# Fitting a helical minibinder to a phasin domain

The target is a phasin domain-containing protein from Palleronia caenipelagi. Its binding site is a long, largely hydrophobic surface formed by helices and a short loop. All structures and outcomes here are computed predictions, which real binding may not match.

Target sequence: MAATAKKVETKVENAAEKVENKVEKLADRASANLNAATNEARTFASLYTTALRSFAEGVIEVDKLILSKLSNTASETVQQGQQILKARDVKTAIAMTAISTQSALDRNVSDTKEVLDLANARLQESLEPFKTYA

Starting binder, with 72 residues and two helices: MSEFDRLIDAYFPANNAFNGFYLLLVKALYRKAEEEGNKEEIEEVEEMMRELLKMMRESRRESLELIEEFMR

Predicted structure:
């Protein structure tokens, strides 16, 4: 889990850096070309850069939420398992297992909704600079 | 959307892998019931296994529907 999570974090950071480098090159070439039309190109390049930065930050936030949810699920799963294994008899353990599994499955669906809601919110936030430009 | 899609594609299998832990608990309960020789408890664990597998399939399907809607 920790190695997979770290690999995902690295991939996200690399993708964000690659995007920023491409935008910087585009802005540099526009600046080299000119003048009044250049001012509008610089404004658009700035908005585009802001949107991409916001997008990259949103991807990082979603990644952090995912890692947090998986970590919490792992911890709670271990804790529930330990409590079930301490049960006095099999009948009690059966009841505890049924309750814990239902709760975990409900949490899986709820956590999935939370991750998707954040992803959508961050995507919409990355589009905000273009709303004020128009 | 490709970066969010990639994160969610990694998230979904990882989130579902924890279901296997509960199946291991049920197997431990089955073994305990066998050691005690209690046919009633064995039947209860078998019924619980069937019910848990059904619940796991339904939970997986619900999550997949949410993800498919997001990626649309």
């Amino acid at each position: 889990m920790a190695a997979t999570a770290k690999k995902v974090e690295t991939k996200v950071e690399n993708a964000a850096e690659k995007v920023e480098n491409k935008v910087e090159k585009l802005a540099d070439r526009a600046s080299a070309n000119l003048n009044a039309a250049t001012n509008e190109a610089r404004t658009f390049a700035s908005l585009y850069t802001t949107a991409l930065r916001s997008f990259a930050e949103g991807v990082i936030e979603v990644d952090k939420l995912i890692l947090s949810k998986l970590s919490n699920t792992a911890s709670e799963t271990v804790q529930q398992g330990q409590q079930i294994l301490k049960a006095r008899d099999v009948k009690t353990a059966i009841a505890m297992t049924a309750i814990s599994t239902q709760s975990a499955l409900d949490r899986n669906v709820s956590d999935t909704k939370e991750v998707l809601d954040l992803a959508n919110a961050r995507l919409q936030e990355s589009l905000e600079p273009f709303k004020t430009y128009a | 959307m490709s970066e969010f899609d990639r994160l969610i594609d990694a998230y979904f299998p990882a989130n579902n892998a924890f279901n296997g832990f509960y199946l291991l608990l049920v197997k431990a309960l089955y073994r305990k019931a066998e050691e005690e020789g209690n046919k009633e408890e064995i039947e209860e664990v078998e019924e619980m296994m069937r019910e848990l597998l059904k619940m796991m399939r339904e939970s997986r399907r619900e999550s997949l529907e949410l993800i498919e809607e997001f990626m649309r």

Each candidate carries several binder swaps and is compared with the parent sequence, the best design so far.

## Contacts along both helices

Binder Leu7 rests on target Val59, Val62 and Asp63, and Met55 on target Gln102 and Leu105. What follows from p.Leu7Ala and p.Met55Ala? Binding is predicted to weaken sharply, with no reliable pose. Lost hydrophobic bulk is a likely cause, perhaps chiefly at position 7.

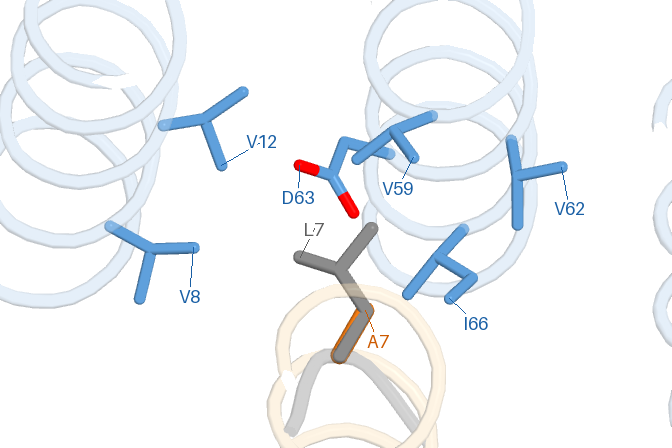
The p.Leu7Ala swap near target Val59, Val62 and Asp63, with the old side chain gray, the new one orange and target residues blue. Here and below, any dashes link polar atoms that lie close in one sampled model; the text goes by what most predictions agree on, which may be fewer bonds.

How do p.Glu3Pro, p.Asn15Leu and p.Phe18Asn fare, replacing residues that touch target Val59, Asn108 and the Thr73 region, respectively? The modelled interface deteriorates greatly, and the binder's placement becomes uncertain. Proline may disturb the helix, or leucine may suit the polar Asn108 poorly.

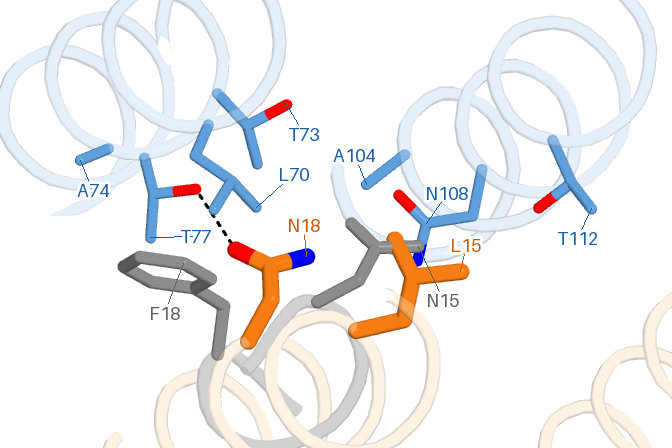
The p.Phe18Asn and p.Asn15Leu swaps near target Thr73, Ala74 and Asn108.

Binder Phe4 nestles among target Phe55, Gly58, Val59, Val62 and Ala119, while Leu52 meets target Thr101 and Met55 meets Gln102 and Leu105. What do p.Phe4His, p.Leu52Glu and p.Met55Glu do? They are predicted to impair binding severely, leaving no dependable pose. Burying polar or charged groups here probably costs too much.

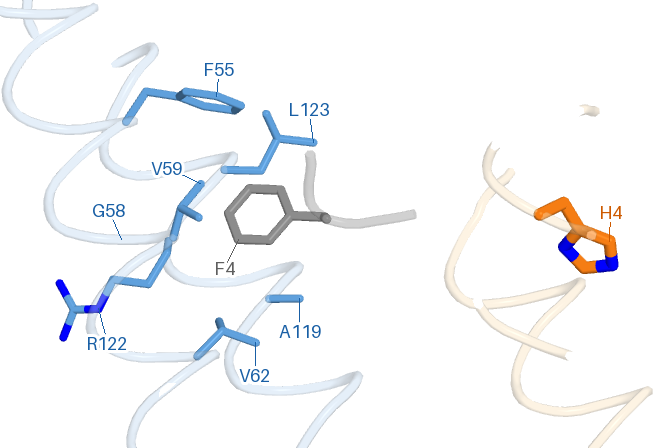
The p.Phe4His swap, overlaid on the parent's pose, near target Phe55, Val59 and Val62.

And what of p.Phe4Tyr in that pocket, with p.Ala14Gly against target Leu70 and p.Ser63Ile, where serine grazes target Asn108, Val109 and Thr112? Binding is predicted to weaken greatly, with no trustworthy placement. Glycine is a plausible cause, since it removes a methyl group and loosens helices.

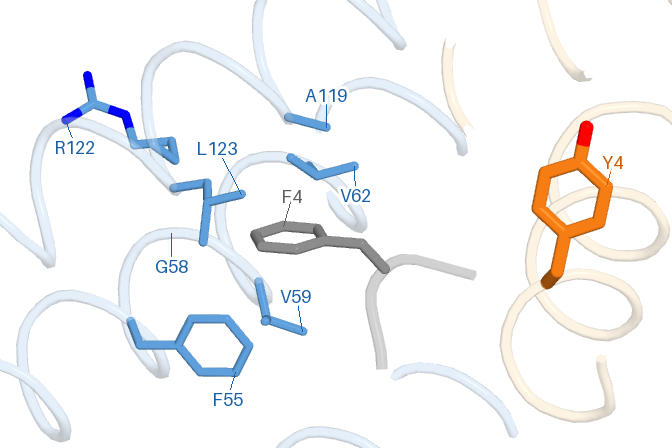
The p.Phe4Tyr swap, overlaid on the parent's pose, near target Phe55, Val59 and Ala119.

Binder Tyr22 covers target Ser100, Thr101 and Ala104. What happens when p.Tyr22Pro joins p.Leu7Ile beside target Val62 and p.Asn15Thr beside target Asn108? The modelled interface deteriorates badly, and no clear pose emerges. A mid-helix proline breaks backbone hydrogen bonding, which could mask the subtler swaps.

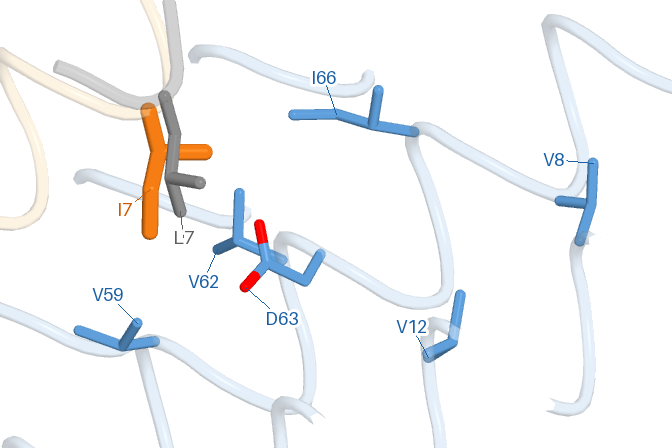
The p.Leu7Ile swap near target Val59, Val62 and Asp63.

Binder Tyr11 lies on target Ile66, Leu70 and Thr112, hydrogen-bonding to the Thr112 backbone. Leu25 touches target Leu85, and Glu44 brushes target Lys91 and Ile94. Where do p.Tyr11Thr, p.Leu25Met and p.Glu44Ala lead? They are predicted to impair binding heavily, and the pose is unresolved. Threonine is probably too small to replace the ring.

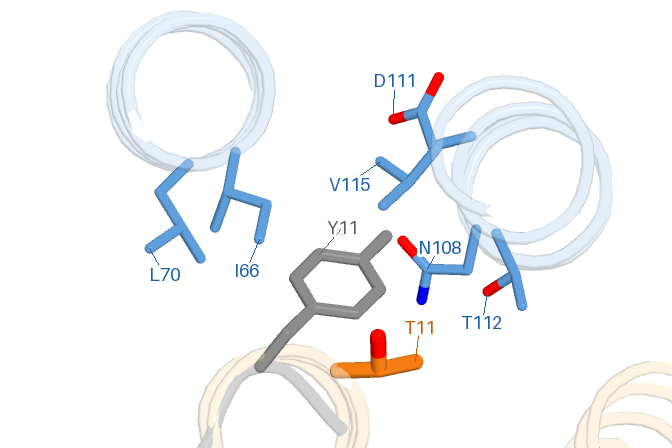
The p.Tyr11Thr swap near target Ile66, Leu70 and Thr112.

## Around target Gly81 and Ile94

Binder Phe21 lies over target Thr77 and Gly81, while Glu36 skims target Val90. What comes of p.Phe21Tyr and p.Glu36Phe? Binding is predicted to weaken. Tyr21 keeps Thr77 but loses Gly81, and Phe36 finds no lasting partner. The added hydroxyl may keep the ring from settling close to the glycine.

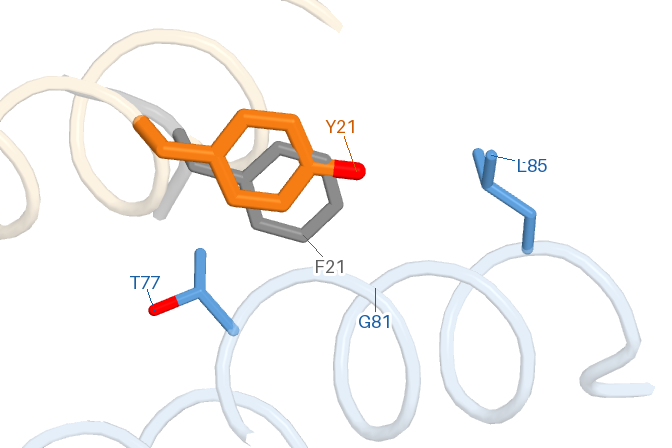
The p.Phe21Tyr swap near target Thr77, Gly81 and Leu85.

Consider p.Leu25Phe, p.Leu29Glu and p.Glu41Gln, whose original residues meet target Leu85, the Ala93 and Ile94 pair, and Val90, respectively. How does the complex respond? The modelled interface deteriorates sharply, with no credible pose. Glu29 would press a charge onto hydrophobic surface, and Phe25 may crowd its neighbors.

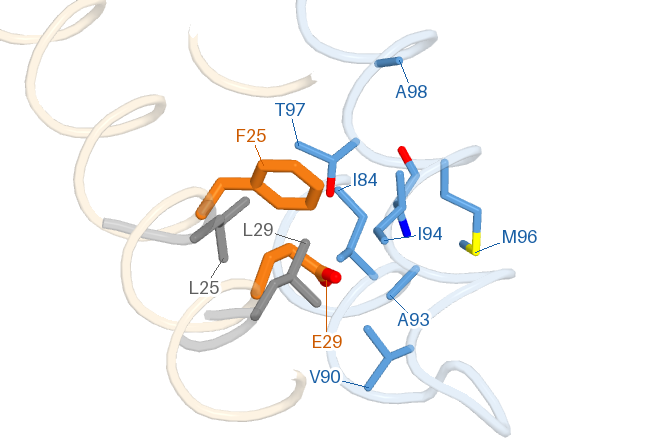
The p.Leu29Glu and p.Leu25Phe swaps, overlaid on the parent's pose, near target Ile84, Ala93 and Ile94.

What about p.Phe21Gln over target Thr77 and Gly81, paired with p.Val26Asn, where valine only just reaches target Thr97? The pair is predicted to weaken binding greatly, leaving the placement in doubt. Polar amides probably make poor substitutes for this hydrophobic cover.

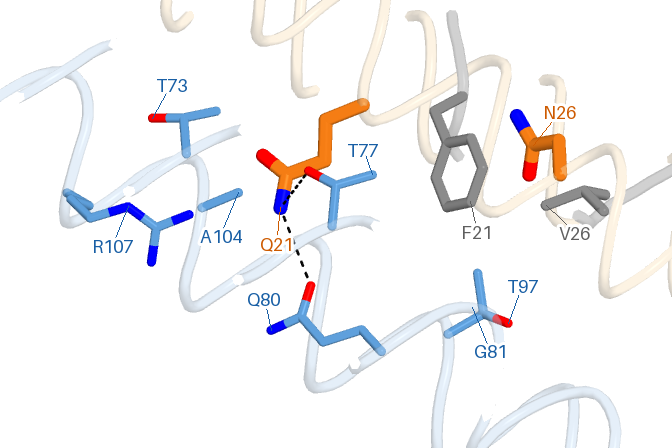
The p.Phe21Gln and p.Val26Asn swaps near target Thr77, Gly81 and Thr97.

Binder Glu3 touches target Val59, Asn19 grazes target Leu105 and Asn108, and Ile67 rests on target Thr112. How do p.Glu3Phe, p.Asn19Gly and p.Ile67His turn out? The modelled interface deteriorates severely, and the binder has no reliable position. A helix softened by glycine or a poorly packed histidine could be responsible.

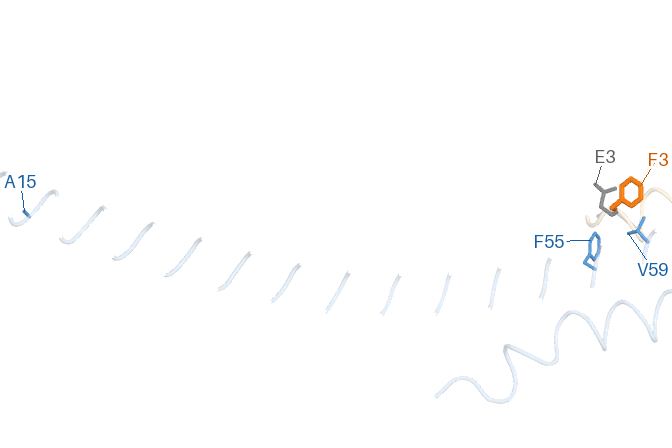
The p.Glu3Phe swap near target Phe55 and Val59.

What results from p.Phe21Trp, again over target Thr77 and Gly81, with p.Met48Asp, where methionine contacts target Ile94 and Thr97? This candidate is predicted to impair binding greatly and yields no convincing pose. Tryptophan may be oversized, and aspartate would bring charge to a hydrophobic contact.

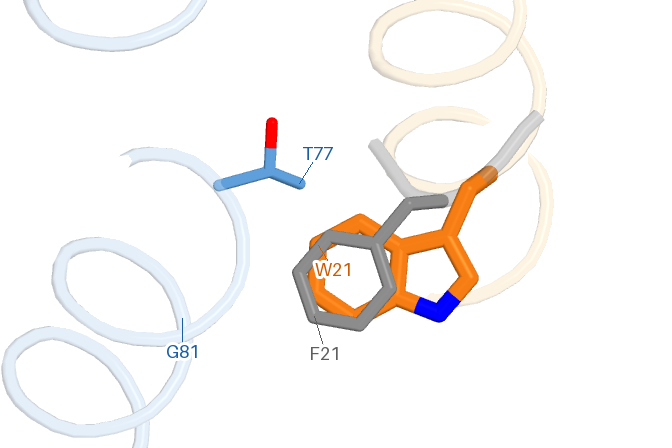
The p.Phe21Trp swap, overlaid on the parent's pose, near target Thr77 and Gly81.

## The ends and flank of the site

Binder Phe4 fills the pocket by target Phe55 and Val59, and Lys32 leans on target Val90. What do p.Phe4Tyr and p.Lys32Arg achieve together? They are predicted to strengthen binding, and the candidate becomes the parent sequence. Tyr4 keeps the pocket, adds target Leu123 and hydrogen-bonds to the Val59 backbone. Arg32 hydrogen-bonds to the target backbone at Ala87 and Arg88 and lies against Asp89 and Val90. Either may help, and tyrosine's earlier setback probably reflects its companion swaps.

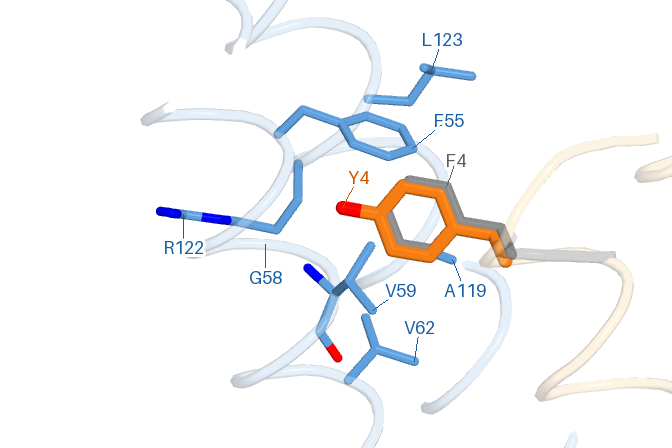
The p.Phe4Tyr swap near target Phe55, Val59 and Leu123.

In this parent, Met1 has no stable contact, Met55 touches target Gln102 and Leu105, and Ser59 rests on Leu105 and hydrogen-bonds to its backbone. What follows from p.Met1Ser, p.Met55Ala and p.Ser59Arg? The modelled interface improves, and all three carry forward. Ser1 meets target Phe55, while Ala55 scarcely reaches Leu105. Arg59 lies along target Leu105 and Val109 and forms a salt bridge with Asp106, plausibly offsetting the lost methionine.

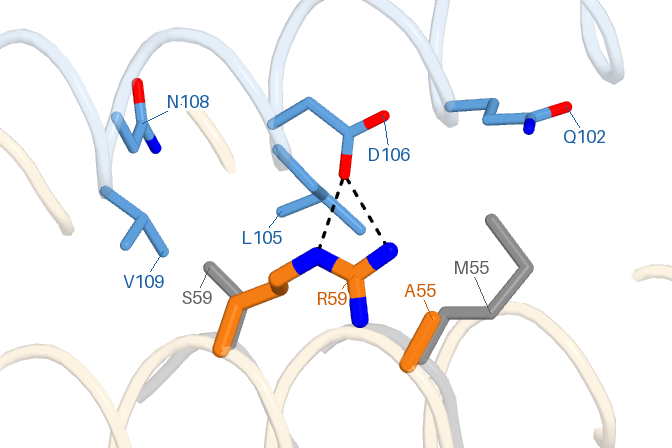
The p.Ser59Arg and p.Met55Ala swaps near target Leu105, Asp106 and Val109.

## From target Asn108 to Ile94

Binder Asn19 now hydrogen-bonds to target Asn108, and Leu25 touches target Ile84 and Leu85. How do p.Asn19Phe and p.Leu25Ile compare? Binding is predicted to weaken greatly. Phe19 covers target Ala104, Leu105 and Asn108 without that bond, and Ile25 trades Leu85 for Gly81. Lost contacts at binder Ser1, Tyr11 and Asn15 suggest that the helix sits differently.

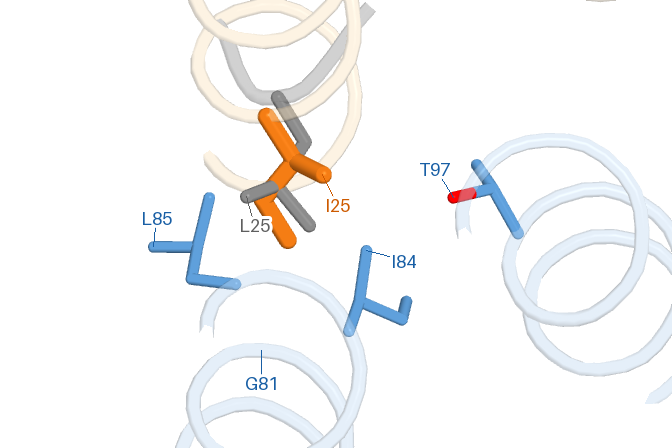
The p.Leu25Ile swap near target Gly81, Ile84 and Leu85.

What happens with p.Phe18Asn, removing a ring from target Thr73 and Ala74, and p.Ser63Ile, beside target Thr112? Predicted binding is essentially unchanged, so the parent stays. Asn18 touches target Thr73 and Thr77 and hydrogen-bonds to Asn108. Ile63 spreads over target Asn108, Val109 and Thr112, but binder Glu62 and Ile67 lose contacts, perhaps cancelling any gain.

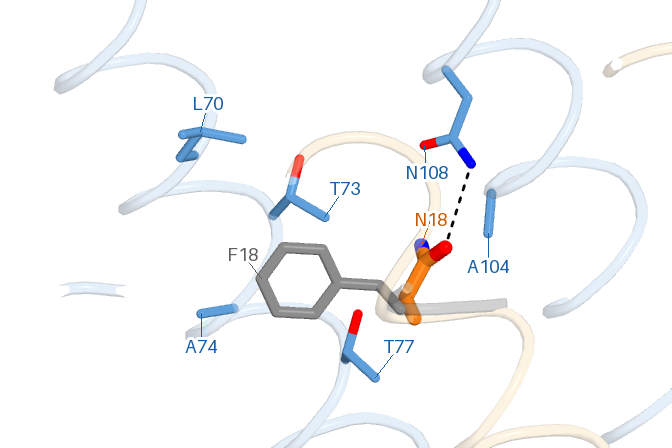
The p.Phe18Asn swap near target Thr73, Thr77 and Asn108.

Binder Glu36 skims target Val90, and Arg59 pairs with target Asp106 while touching Leu105 and Val109. Where do p.Glu36Val and p.Arg59Gln take the design? The modelled interface deteriorates sharply, leaving no dependable pose. Neutral glutamine cannot keep the salt bridge, which may matter with Met55 gone, though Val36 could also contribute.

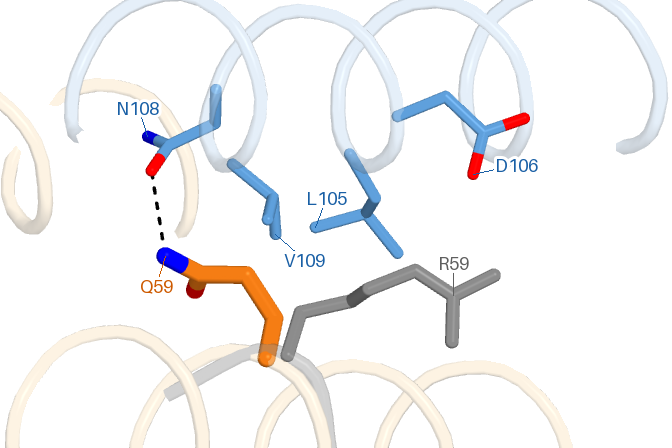
The p.Arg59Gln swap near target Leu105, Asp106 and Val109.

Binder Tyr11 covers target Ile66 and Leu70 and hydrogen-bonds to Thr112, Val26 grazes target Thr97, and Ile67 touches target Thr112 and Leu116. What do p.Tyr11Phe, p.Val26Leu and p.Ile67Val bring? The modelled interface holds about level, and the parent is kept. Phe11 gives up hydrogen bonding but adds target Asp111 and Val115. Leu26 settles on Thr97, while Val67 nearly loses its partners, so gains and losses may balance.

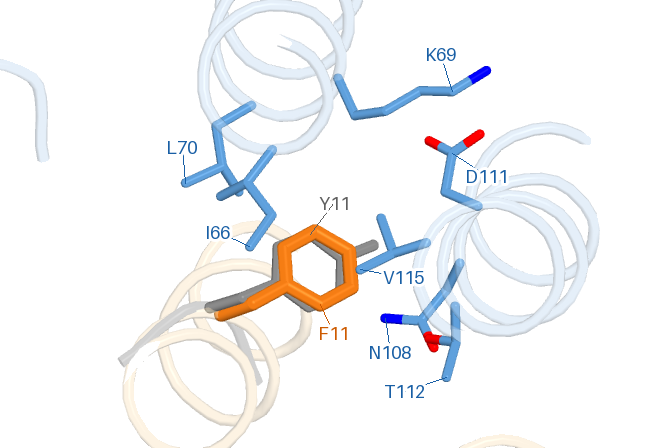
The p.Tyr11Phe swap near target Ile66, Leu70, Thr112 and Val115.

And if p.Tyr11Phe by target Thr112 and p.Phe18Asn by target Thr73 accompany p.Ile42Ala, at a position with no stable target contact? This combination is predicted to improve binding and becomes the parent sequence. Phe11 again reaches Asp111 and Val115, Asn18 bonds to Asn108, and binder Glu44 gains target Ile94. Ala42 stays clear of the target. Retaining Ile67's contacts may let the other changes pay off, but no swap is isolated.

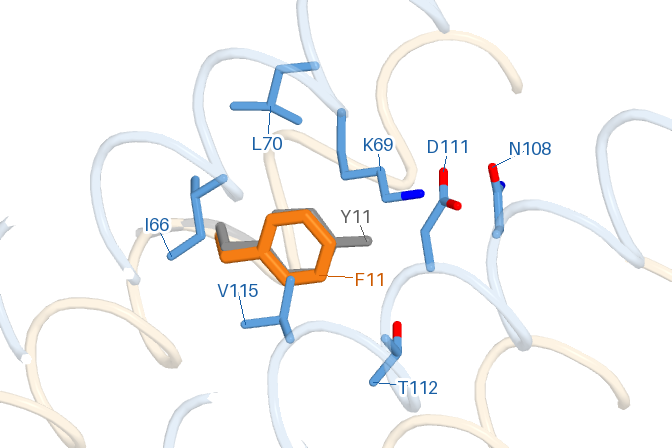
The p.Tyr11Phe swap near target Leu70, Asp111 and Val115.

Binder Val45 touches target Ile94, while Arg50 has no regular partner. What do p.Val45Ala and p.Arg50Lys change? Predicted binding stays much the same, and neither is kept. Ala45 only brushes Ile94 and Lys50 remains unengaged. Binder Glu41 gains a hydrogen bond to the target Lys91 backbone, possibly offsetting lost packing.

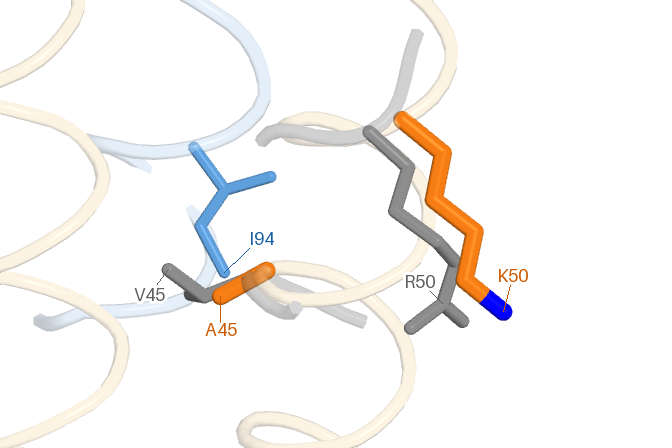
The p.Val45Ala and p.Arg50Lys swaps, with target Ile94 drawn.

## What this target wants

The best design carries p.Met1Ser, p.Phe4Tyr, p.Tyr11Phe, p.Phe18Asn, p.Lys32Arg, p.Ile42Ala, p.Met55Ala and p.Ser59Arg. It has a confidently modelled interface and is predicted to bind far better than the start.

Final sequence: SSEYDRLIDAFFPANNANNGFYLLLVKALYRRAEEEGNKEEAEEVEEMMRELLKAMRERRRESLELIEEFMR

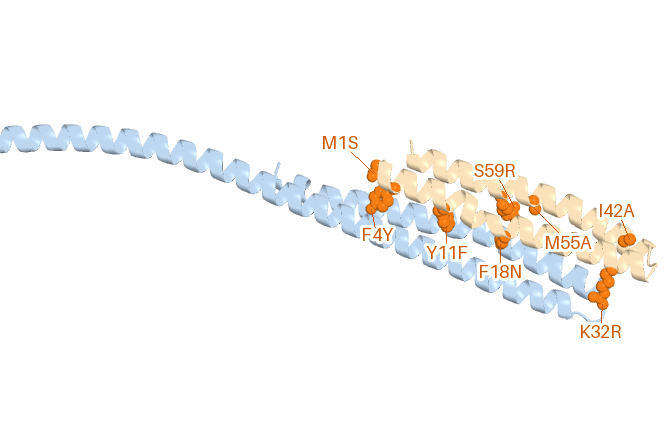
The final complex, with the target pale blue, the binder pale orange and changed side chains as orange spheres.

Because swaps come in groups, individual preferences remain inferences. The predictions favor aromatic binder residues along helix 1: Tyr4 in the target's Phe55 and Val59 pocket, Phe11 by Ile66 and Leu70, Phe21 over Gly81, and Tyr22 over Thr101. They also favor keeping hydrophobic binder residues Leu7, Leu25, Leu29, Met48, Leu52 and Ile67.

Polar groups appear to suit places with a partner: binder Arg32 at the target loop backbone, Arg59 at target Asp106, and Asn15 and Asn18 at target Asn108. Binder positions 45 and 55 can accommodate alanine in some combinations. The predictions argue against proline or glycine within helix 1, small residues in place of its anchors, and unpaired charges on the target's hydrophobic surface.